# Mutations in a nanobody designed against an alphaproteobacterial response regulator

The target was a response regulator from Alphaproteobacteria, possibly a single domain of the full protein. The site lay across two helices and their neighbouring loops, and combined a nonpolar patch of leucines and alanines with several charged side chains.

Target sequence: MIAPHPLTGVSVLVLEDNFYIAEESQRTLEDAGAHVLGPCRDLEETLQALQDNHPHCAVVDINLGQGPTFEPARALRAAGVAVLLVTGYDSAIIPPDLKDAPCLHKPVDARRLVTAVASTCHRKS

Starting nanobody: QVQLVESGGALVQPGGSLRLSCAASGFTVFDYVMRWYRQAPGKEREWVAGMYAAYDFTSYEDSVKGRFTISRDDARNTVYLQMNSLKPEDTAVYYCNVDIDRQYWGQGTQVTVSS

In silico complex, binder last:
């Protein structure tokens, strides 16, 4: 029915500026077997993480403190990393260049997060 | 209208060098994510290198790091891929790509590395 560790061998970067949400996301993904990079809080930390690492995919919360932010997702896409967007906003605010990225609307539970990451992480970009 | 035109592909010997060009029109390469992909016969298209110039960011697939360099010329609105120390496994059609309101692709340029 459910694999005990569906993300075994998967490397995921988490971008989220809320400490508690980031910790919960990291724990959820690690419990599913993933290796988590970050959590990163912003573009600068995302770029630093990409210097020495090439994650399979990234979970990108666009609600980064000061309203919707899309530059980290663009940097990840430039690096060939598959991007899963997480948003509390209407999907209409997603810029045209990111409309083809998978998107989860908040609230996101553990099962939905793991399923979406599994689907996203093995895609070539 | 958005267009990408790749050029510079050729037949070269192992250890040789090539520079590919991606001439862009309809948008400014500085402002958008630009990427190079390649596709070898019978294989899926794979990401090779990318650039987000507004943030001075470049990144490379592991097998080309140190051998390939992505760069740009803003006056010519052109992105380059300098390929050094070429190997037979680099043989592929190379494509330039941009994300604007959808993904746009050029028609590709063939690189063949063979004795």
């Amino acid at each position: 029915m459910i694999a005990p560790h569906p993300l075994t061998g998967v490397s995921v970067l988490v971008l989220e500026d809320n400490f508690y949400i980031a910790e919960e996301s990291q724990r959820t993904l690690e419990d599913a077997g993933a290796h988590v990079l970050g959590p990163c809080r912003d573009l600068e930390e995302t770029l630093q993480a990409l210097q020495d690492n090439h994650p399979h995919c990234a979970v990108v919360d666009i609600n980064l403190g000061q309203g919707p932010t899309f530059e980290p997702a663009r940097a990840l896409r430039a690096a060939g990393v598959a991007v899963l967007l997480v948003t509390g906003y209407d999907s209409a605010i997603i810029p045209p260049d990111l409309k083809d990225a998978p998107c989860l609307h908040k609230p996101v539970d553990a099962r939905r997060l793991v399923t979406a990451v599994a689907s996203t992480c093995h895609r070539k970009s | 209208q958005v267009q990408l035109v790749e050029s510079g592909g050729a037949l070269v010997q192992p250890g040789g060098s090539l520079r590919l060009s991606c001439a862009a029109s309809g948008f400014t390469v500085f402002d958008y994510v630009m990427r190079w992909y390649r596709q070898a016969p019978g294989k899926e298209r794979e990401w090779v290198a990318g650039m987000y110039a507004a943030y001075d960011f470049t990144s490379y697939e592991d097998s080309v790091k140190g051998r390939f360099t992505i760069s740009r010329d803003d006056a010519r609105n052109t992105v380059y891929l300098q390929m050094n120390s070429l190997k037979p496994e680099d043989t592929a059609v190379y494509y330039c790509n941009v994300d604007i309101d959808r993904q746009y692709w050029g028609q590709g340029t063939q690189v063949t590395v063979s004795s």

Residues were numbered sequentially along each chain, without an antibody numbering scheme. All structures were modelled, and all effects on binding were predicted from the modelled interfaces rather than measured.

In the starting complex, the binder's CDR2 covered the helices: Phe57 sat in the nonpolar patch, Tyr52 lay against target Arg74 and Ala75, and Tyr55 met target Leu43 and Glu71. Binder Val33, Arg35 and Trp47 gathered around target Ala78, while CDR3 reached target Arg77 and Asp97. Each mutant was made from, and compared with, the best design so far, called the reference. The starting nanobody was the first reference.

(1) Histidine in place of Tyr32, in the binder's CDR1, gave a much lower predicted affinity. The tyrosine had made no lasting contact with the target. The histidine formed a hydrogen bond to the backbone of target Ala78, but the nanobody adopted a different pose, so this bond was not simply an addition to the existing interface. The reference was kept.

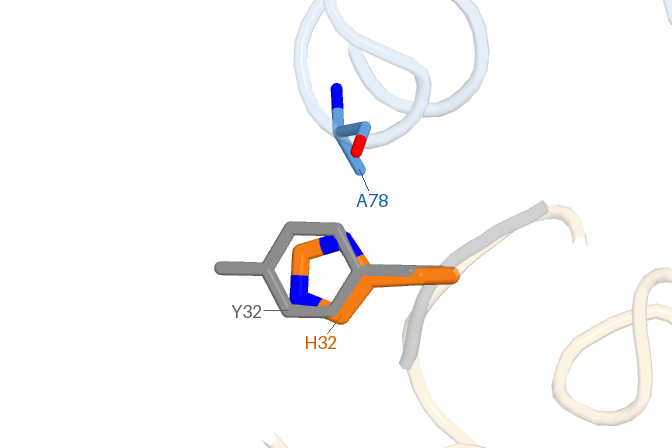
Histidine in place of Tyr32 near target Ala78, with the old binder laid onto the new pose (old side chain gray, new side chain orange, target residues blue). The close-ups each come from a single predicted structure, whose polar contacts are dashed; some don't hold up in repeat predictions, and the text doesn't count them.

(2) With tyrosine in place of Phe30, also in CDR1, predicted affinity fell sharply and the mutant was dropped. The complex could no longer be modelled with confidence. Phe30 had not engaged the target steadily, so the contacts did not explain why an added hydroxyl cost so much.

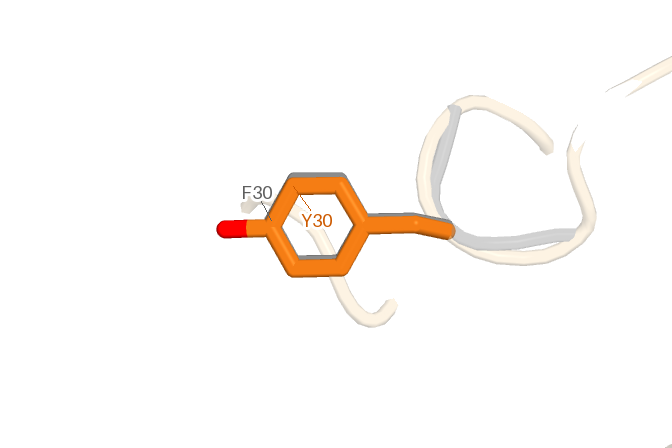
Tyrosine in place of Phe30, overlaid on the reference pose, with no target residue close enough to be drawn.

(3) Aspartate in place of Tyr52 and glutamate in place of Ala54, both in CDR2, together left predicted affinity far lower. Tyr52 had rested against target Arg74 and Ala75, whereas Ala54 had no regular partner. The mutant had no reliable pose and was discarded. Losing the ring or adding negative charge near target Glu71 could each have contributed.

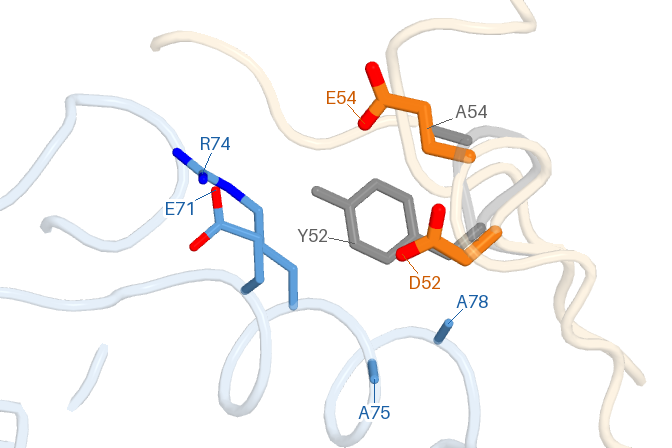
Aspartate in place of Tyr52 and glutamate in place of Ala54, overlaid on the reference pose near target Glu71, Arg74, Ala75 and Ala78.

(4) Leucine in place of Val33, in CDR1, lowered predicted affinity and was not retained. The valine had fitted against target Arg74 and Ala78. The leucine met target Leu50 and Ala79 instead, with the nanobody in a different pose, which suggested that the original space suited the shorter side chain.

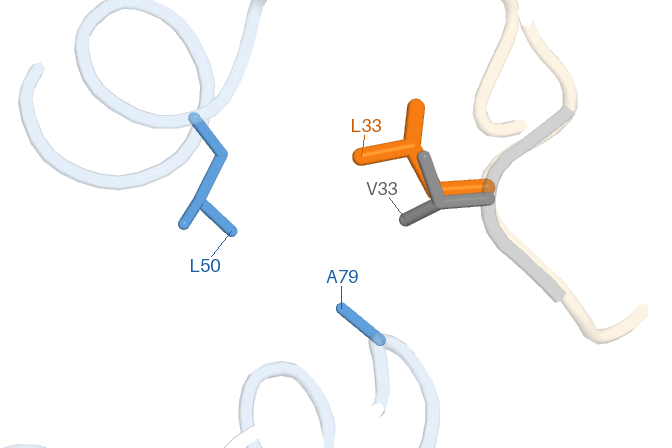
Leucine in place of Val33 beside target Leu50 and Ala79, with the old binder laid onto the new pose.

(5) Threonine in place of Phe57, in CDR2, made predicted affinity much lower. The phenyl ring had spanned target Leu47, Leu50, Ala75, Ala78 and Ala79, bridging the two helices. With threonine no dependable pose emerged, probably because a small, partly polar side chain could not cover this nonpolar surface. Phe57 stayed.

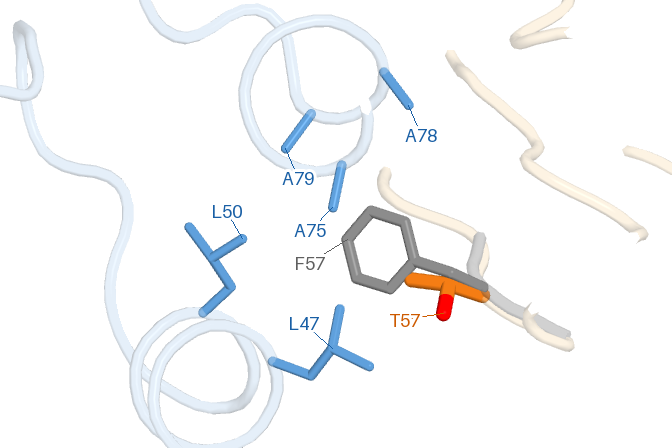
Threonine in place of Phe57, overlaid on the reference pose with target Leu47, Leu50, Ala75, Ala78 and Ala79.

(6) The next mutant carried tryptophan in place of Phe57 and arginine in place of Ile100, in CDR3. Its predicted affinity was far below that of the reference, which was kept. Phe57 had filled the nonpolar patch and Ile100 had formed a main-chain hydrogen bond with the backbone of target Asp97, but the mutant could not be placed reliably. The larger ring may have fitted poorly, although its effect could not be separated from that of the arginine.

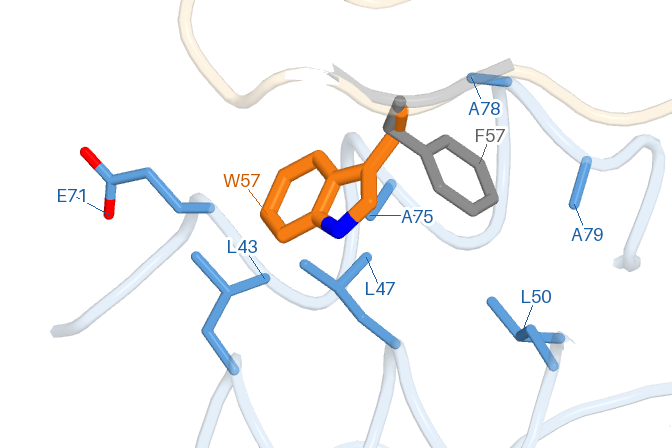
Tryptophan in place of Phe57, overlaid on the reference pose among target residues including Leu47, Leu50, Ala75, Ala78 and Ala79.

(7) Asparagine in place of Asp99, in CDR3, raised predicted affinity, and this mutant became the reference. The aspartate had formed a salt bridge with target Arg77. The asparagine instead lay against target Asp97 and hydrogen-bonded to its backbone. Binder Arg35 lost its hydrogen bond to the backbone of Arg77, but also its close approach to that residue's like charge. A neutral amide able to donate hydrogen bonds apparently suited the acidic target loop better than a carboxylate did.

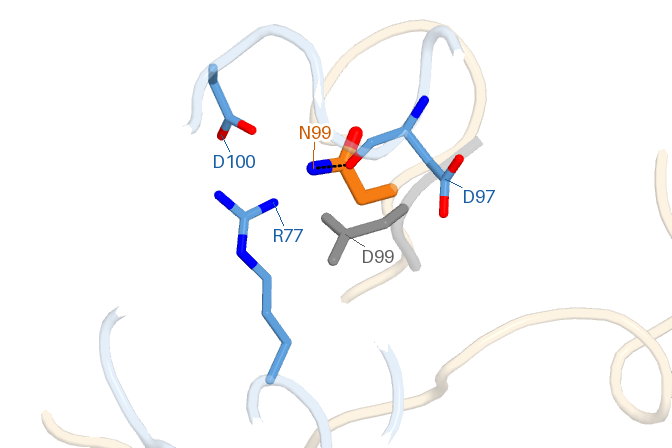
Asparagine in place of Asp99, with target Arg77, Asp97 and Asp100.

(8) Predicted affinity was lower with glutamine in place of the new Asn99, so asparagine was retained. Both amides touched target Asp97 and hydrogen-bonded to its backbone, leaving the difference unexplained by contacts. The longer, more flexible glutamine may have been harder to hold in position.

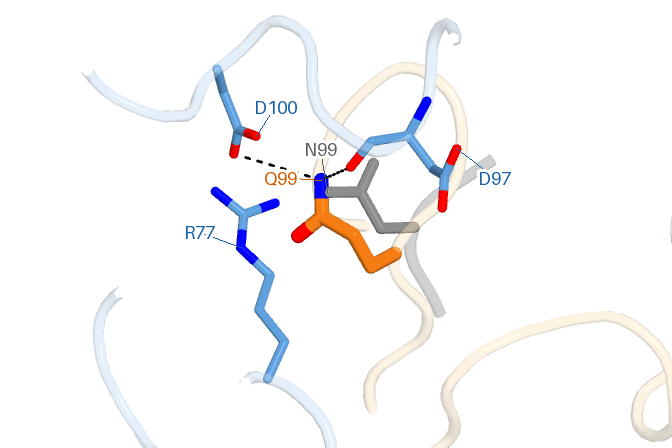
Glutamine in place of Asn99, with target Arg77, Asp97 and Asp100.

(9) Tryptophan in place of Tyr52 reduced predicted affinity greatly and was rejected. The tyrosine had lain along target Arg74 and Ala75, whereas the tryptophan mutant yielded no trustworthy pose. Aromatic character alone was therefore not enough, and the size or hydroxyl of tyrosine probably mattered.

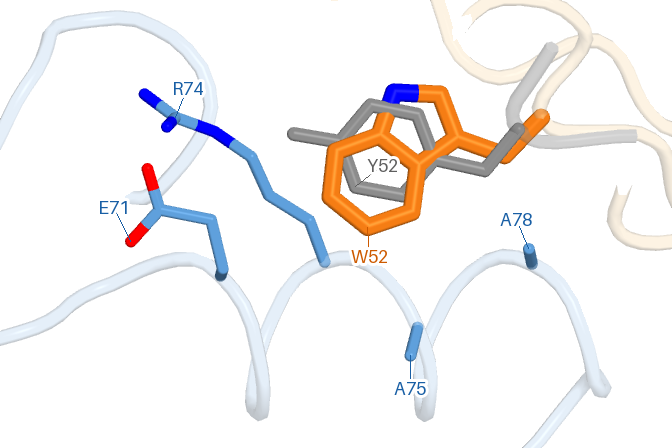
Tryptophan in place of Tyr52, with target Glu71, Arg74, Ala75 and Ala78.

(10) Glycine in place of Tyr52, combined with valine in place of Ile100, gave a far lower predicted affinity and was set aside. The pose became uncertain. Glycine removed the ring that had met target Arg74 and Ala75, while valine could in principle have kept the main-chain bond to target Asp97. The missing ring was thus the likelier cause, though neither mutation was tested alone.

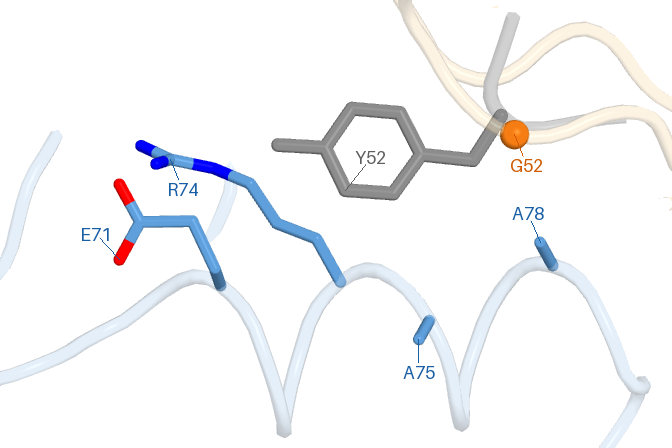
Glycine in place of Tyr52, overlaid on the reference pose with target Glu71, Arg74, Ala75 and Ala78.

(11) With lysine in place of Ala54, predicted affinity was higher, and the mutation was carried forward in a new reference. The alanine had made no steady contact, and the lysine only grazed target Glu71. Nearby, binder Tyr52 gained a hydrogen bond to Glu71 and gave up its contact with target Ala75. The gain may have come from this adjustment and from general attraction between the lysine and the glutamate.

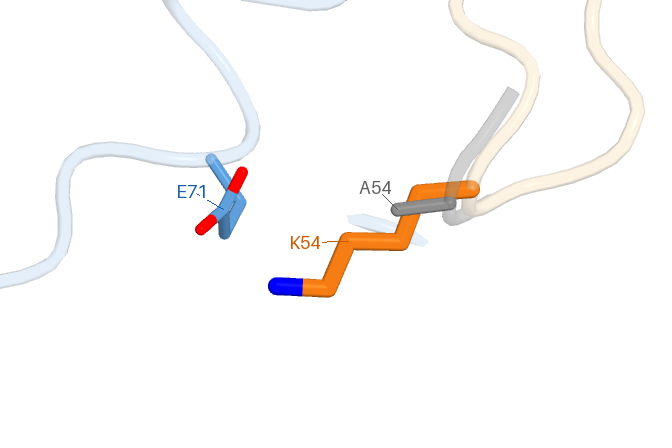
Lysine in place of Ala54, with target Glu71.

(12) Tyrosine in place of Asn99 brought predicted affinity down steeply, and the reference stood. By this stage the asparagine was hydrogen-bonded both to the backbone of target Asp97 and to target Asp100. The tyrosine touched these residues without bonding to either, and binder Gln103 also lost its hydrogen bond to Asp100. The bulky ring seemed to disrupt a polar network that the compact amide supported.

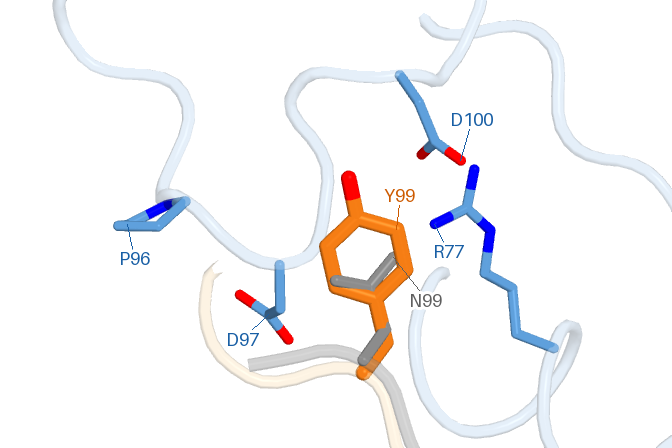
Tyrosine in place of Asn99, with target Arg77, Pro96, Asp97 and Asp100.

(13) Isoleucine in place of Thr58, in CDR2, was paired with glutamine in place of Asp101, in CDR3. Predicted affinity was much lower, and neither was kept. Thr58 had no persistent target contact and Asp101 only brushed target Pro96, yet the mutant lacked a well-defined pose. These sparse contacts neither explained the loss nor showed which mutation caused it.

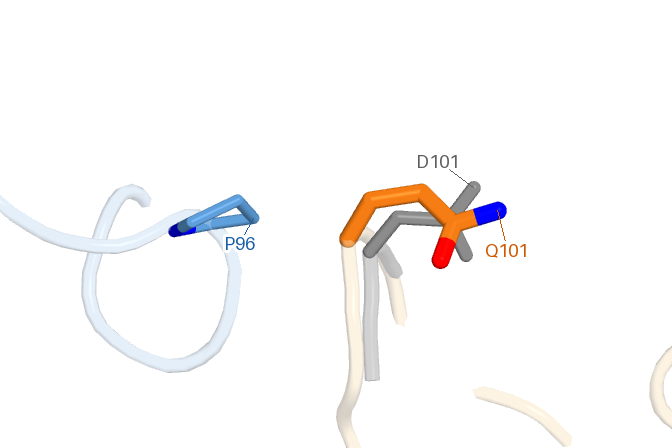
Glutamine in place of Asp101, with target Pro96.

(14) Isoleucine in place of Tyr52, together with glutamate in place of Ile100, also lowered predicted affinity greatly and was discarded. Tyr52 had been hydrogen-bonded to target Glu71 and in contact with Arg74, and Ile100 had paired with the backbone of target Asp97. No convincing pose remained. Isoleucine lacked both ring and hydroxyl, and glutamate put negative charge by an acidic loop, so either could have been responsible.

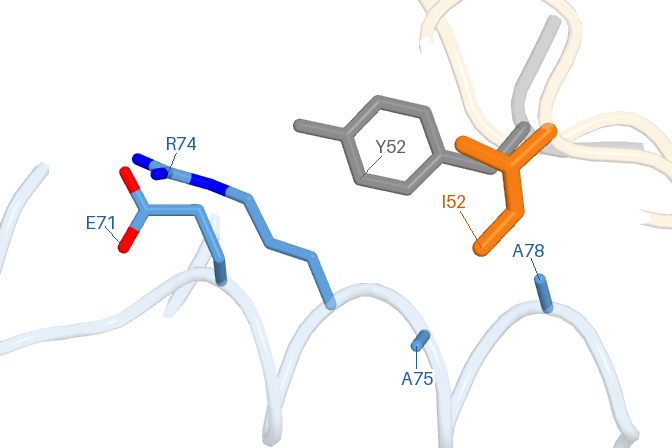
Isoleucine in place of Tyr52, with target Glu71, Arg74, Ala75 and Ala78.

(15) Tyrosine in place of Phe30, now on the reference containing Lys54 and Asn99, left predicted affinity essentially unchanged and was not adopted. Neither ring made a steady contact with the target. The contrast with mutant 2 suggested that the effect of this mutation depended on the rest of the binder.

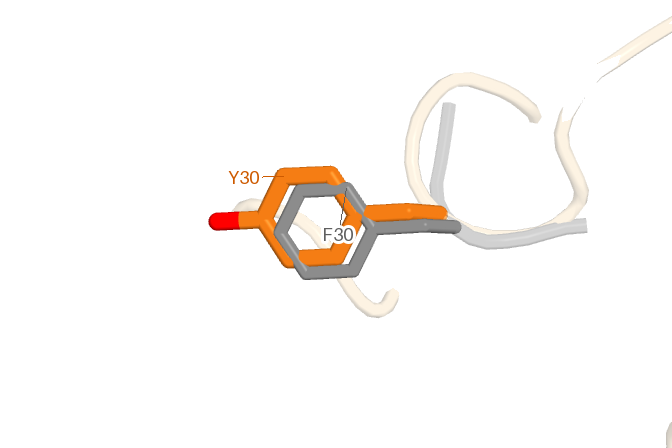
Tyrosine in place of Phe30, with no target residue near enough to be shown.

(16) Glycine in place of Ser59, in CDR2, produced a much lower predicted affinity, so serine stayed. The serine had sat against target Ala79, whereas the glycine made only marginal contact with Ala78. Framework Trp47 of the binder also lost its hydrogen bond to the backbone of Ala78. The small serine side chain may have helped seat this part of the nanobody on the end of the helix.

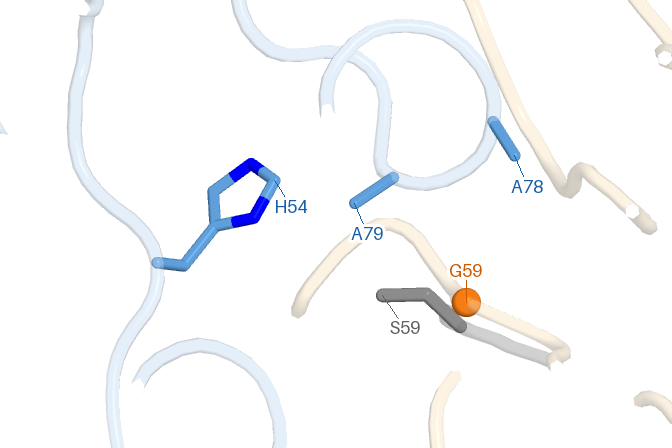
Glycine in place of Ser59, with target His54, Ala78 and Ala79.

(17) With asparagine in place of Asp101, predicted affinity dropped far below that of the reference, which was retained. Both residues made only glancing contact with target Pro96, so direct contacts did not account for the result. The negative charge may have mattered indirectly, perhaps for the shape of CDR3.

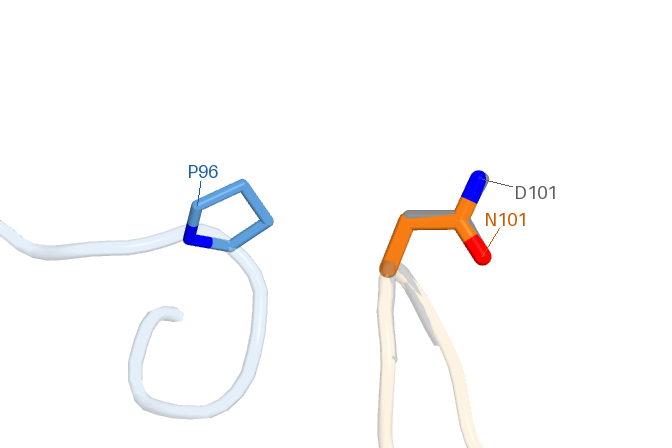
Asparagine in place of Asp101, with target Pro96.

(18) Histidine in place of Tyr32 and leucine in place of Tyr55, in CDR2, together gave a higher predicted affinity, and this mutant became the reference. Position 32 made no stable contact before or after. Leu55 kept the tyrosine's contact with target Leu43 but not that with Glu71, and binder Phe57 regained contact with target Ala75. A smaller aliphatic side chain may have suited the edge of the nonpolar patch. Neither mutation could be credited separately, since histidine had been tried alone only on the starting nanobody.

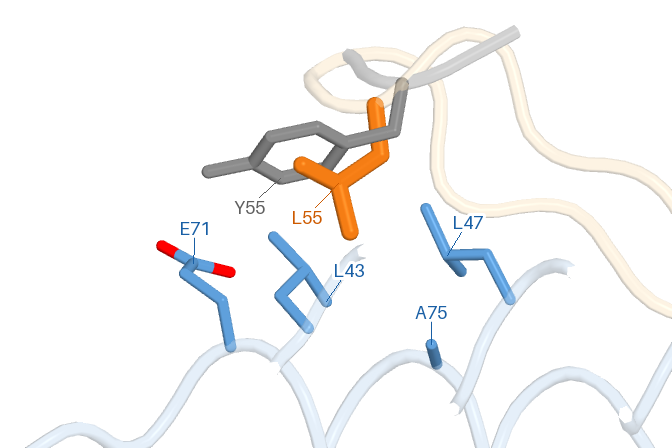
Leucine in place of Tyr55, with target Leu43, Leu47, Glu71 and Ala75.

(19) Glutamate in place of Asp101 made no appreciable difference to predicted affinity, and aspartate was kept. Each side chain touched target Pro96 only lightly. Taken with the losses in mutants carrying asparagine or glutamine here, this suggested that negative charge mattered more than length.

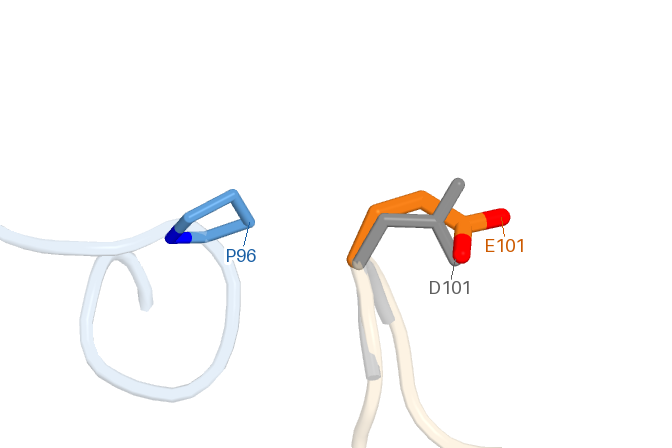
Glutamate in place of Asp101, with target Pro96.

The best design was mutant 18, with histidine in place of Tyr32, lysine in place of Ala54, leucine in place of Tyr55 and asparagine in place of Asp99. Its predicted affinity was much higher than that of the starting nanobody, and its interface was modelled with confidence. In this model, binder Arg35 again hydrogen-bonded to the backbone of target Arg77, and framework Tyr60 and Asp62 hydrogen-bonded to target His54.

Final nanobody: QVQLVESGGALVQPGGSLRLSCAASGFTVFDHVMRWYRQAPGKEREWVAGMYAKLDFTSYEDSVKGRFTISRDDARNTVYLQMNSLKPEDTAVYYCNVNIDRQYWGQGTQVTVSS

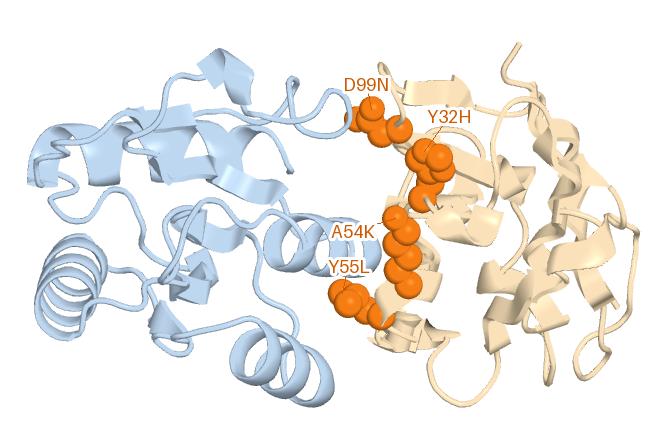
The whole final complex, with the target in pale blue, the binder in pale orange and the side chains that differ from the start as orange spheres.

Overall, the predictions favored a binder that covered the nonpolar patch closely and met its rim with compact polar or complementary charged groups. On the helices, this meant phenylalanine at binder position 57 over target Leu47, Leu50, Ala75, Ala78 and Ala79, and tyrosine at 52 against target Arg74 and Glu71. Valine at 33 and serine at 59 flanked target Ala78 and Ala79, alongside Trp47. Lysine at 54 was favored near Glu71, while leucine at 55, against target Leu43, was supported only in combination with His32. At the acidic target loop containing Asp97 and Asp100, the predictions favored asparagine at binder position 99, supported by Gln103 and the backbone of Ile100, along with an acidic residue at 101.

The predictions argued against replacing Tyr52 or Phe57, enlarging Val33, removing the side chain of Ser59, putting a longer or acidic residue at 99, and neutralizing Asp101. Ile100 was changed only in pairs, so its side-chain requirements remained open.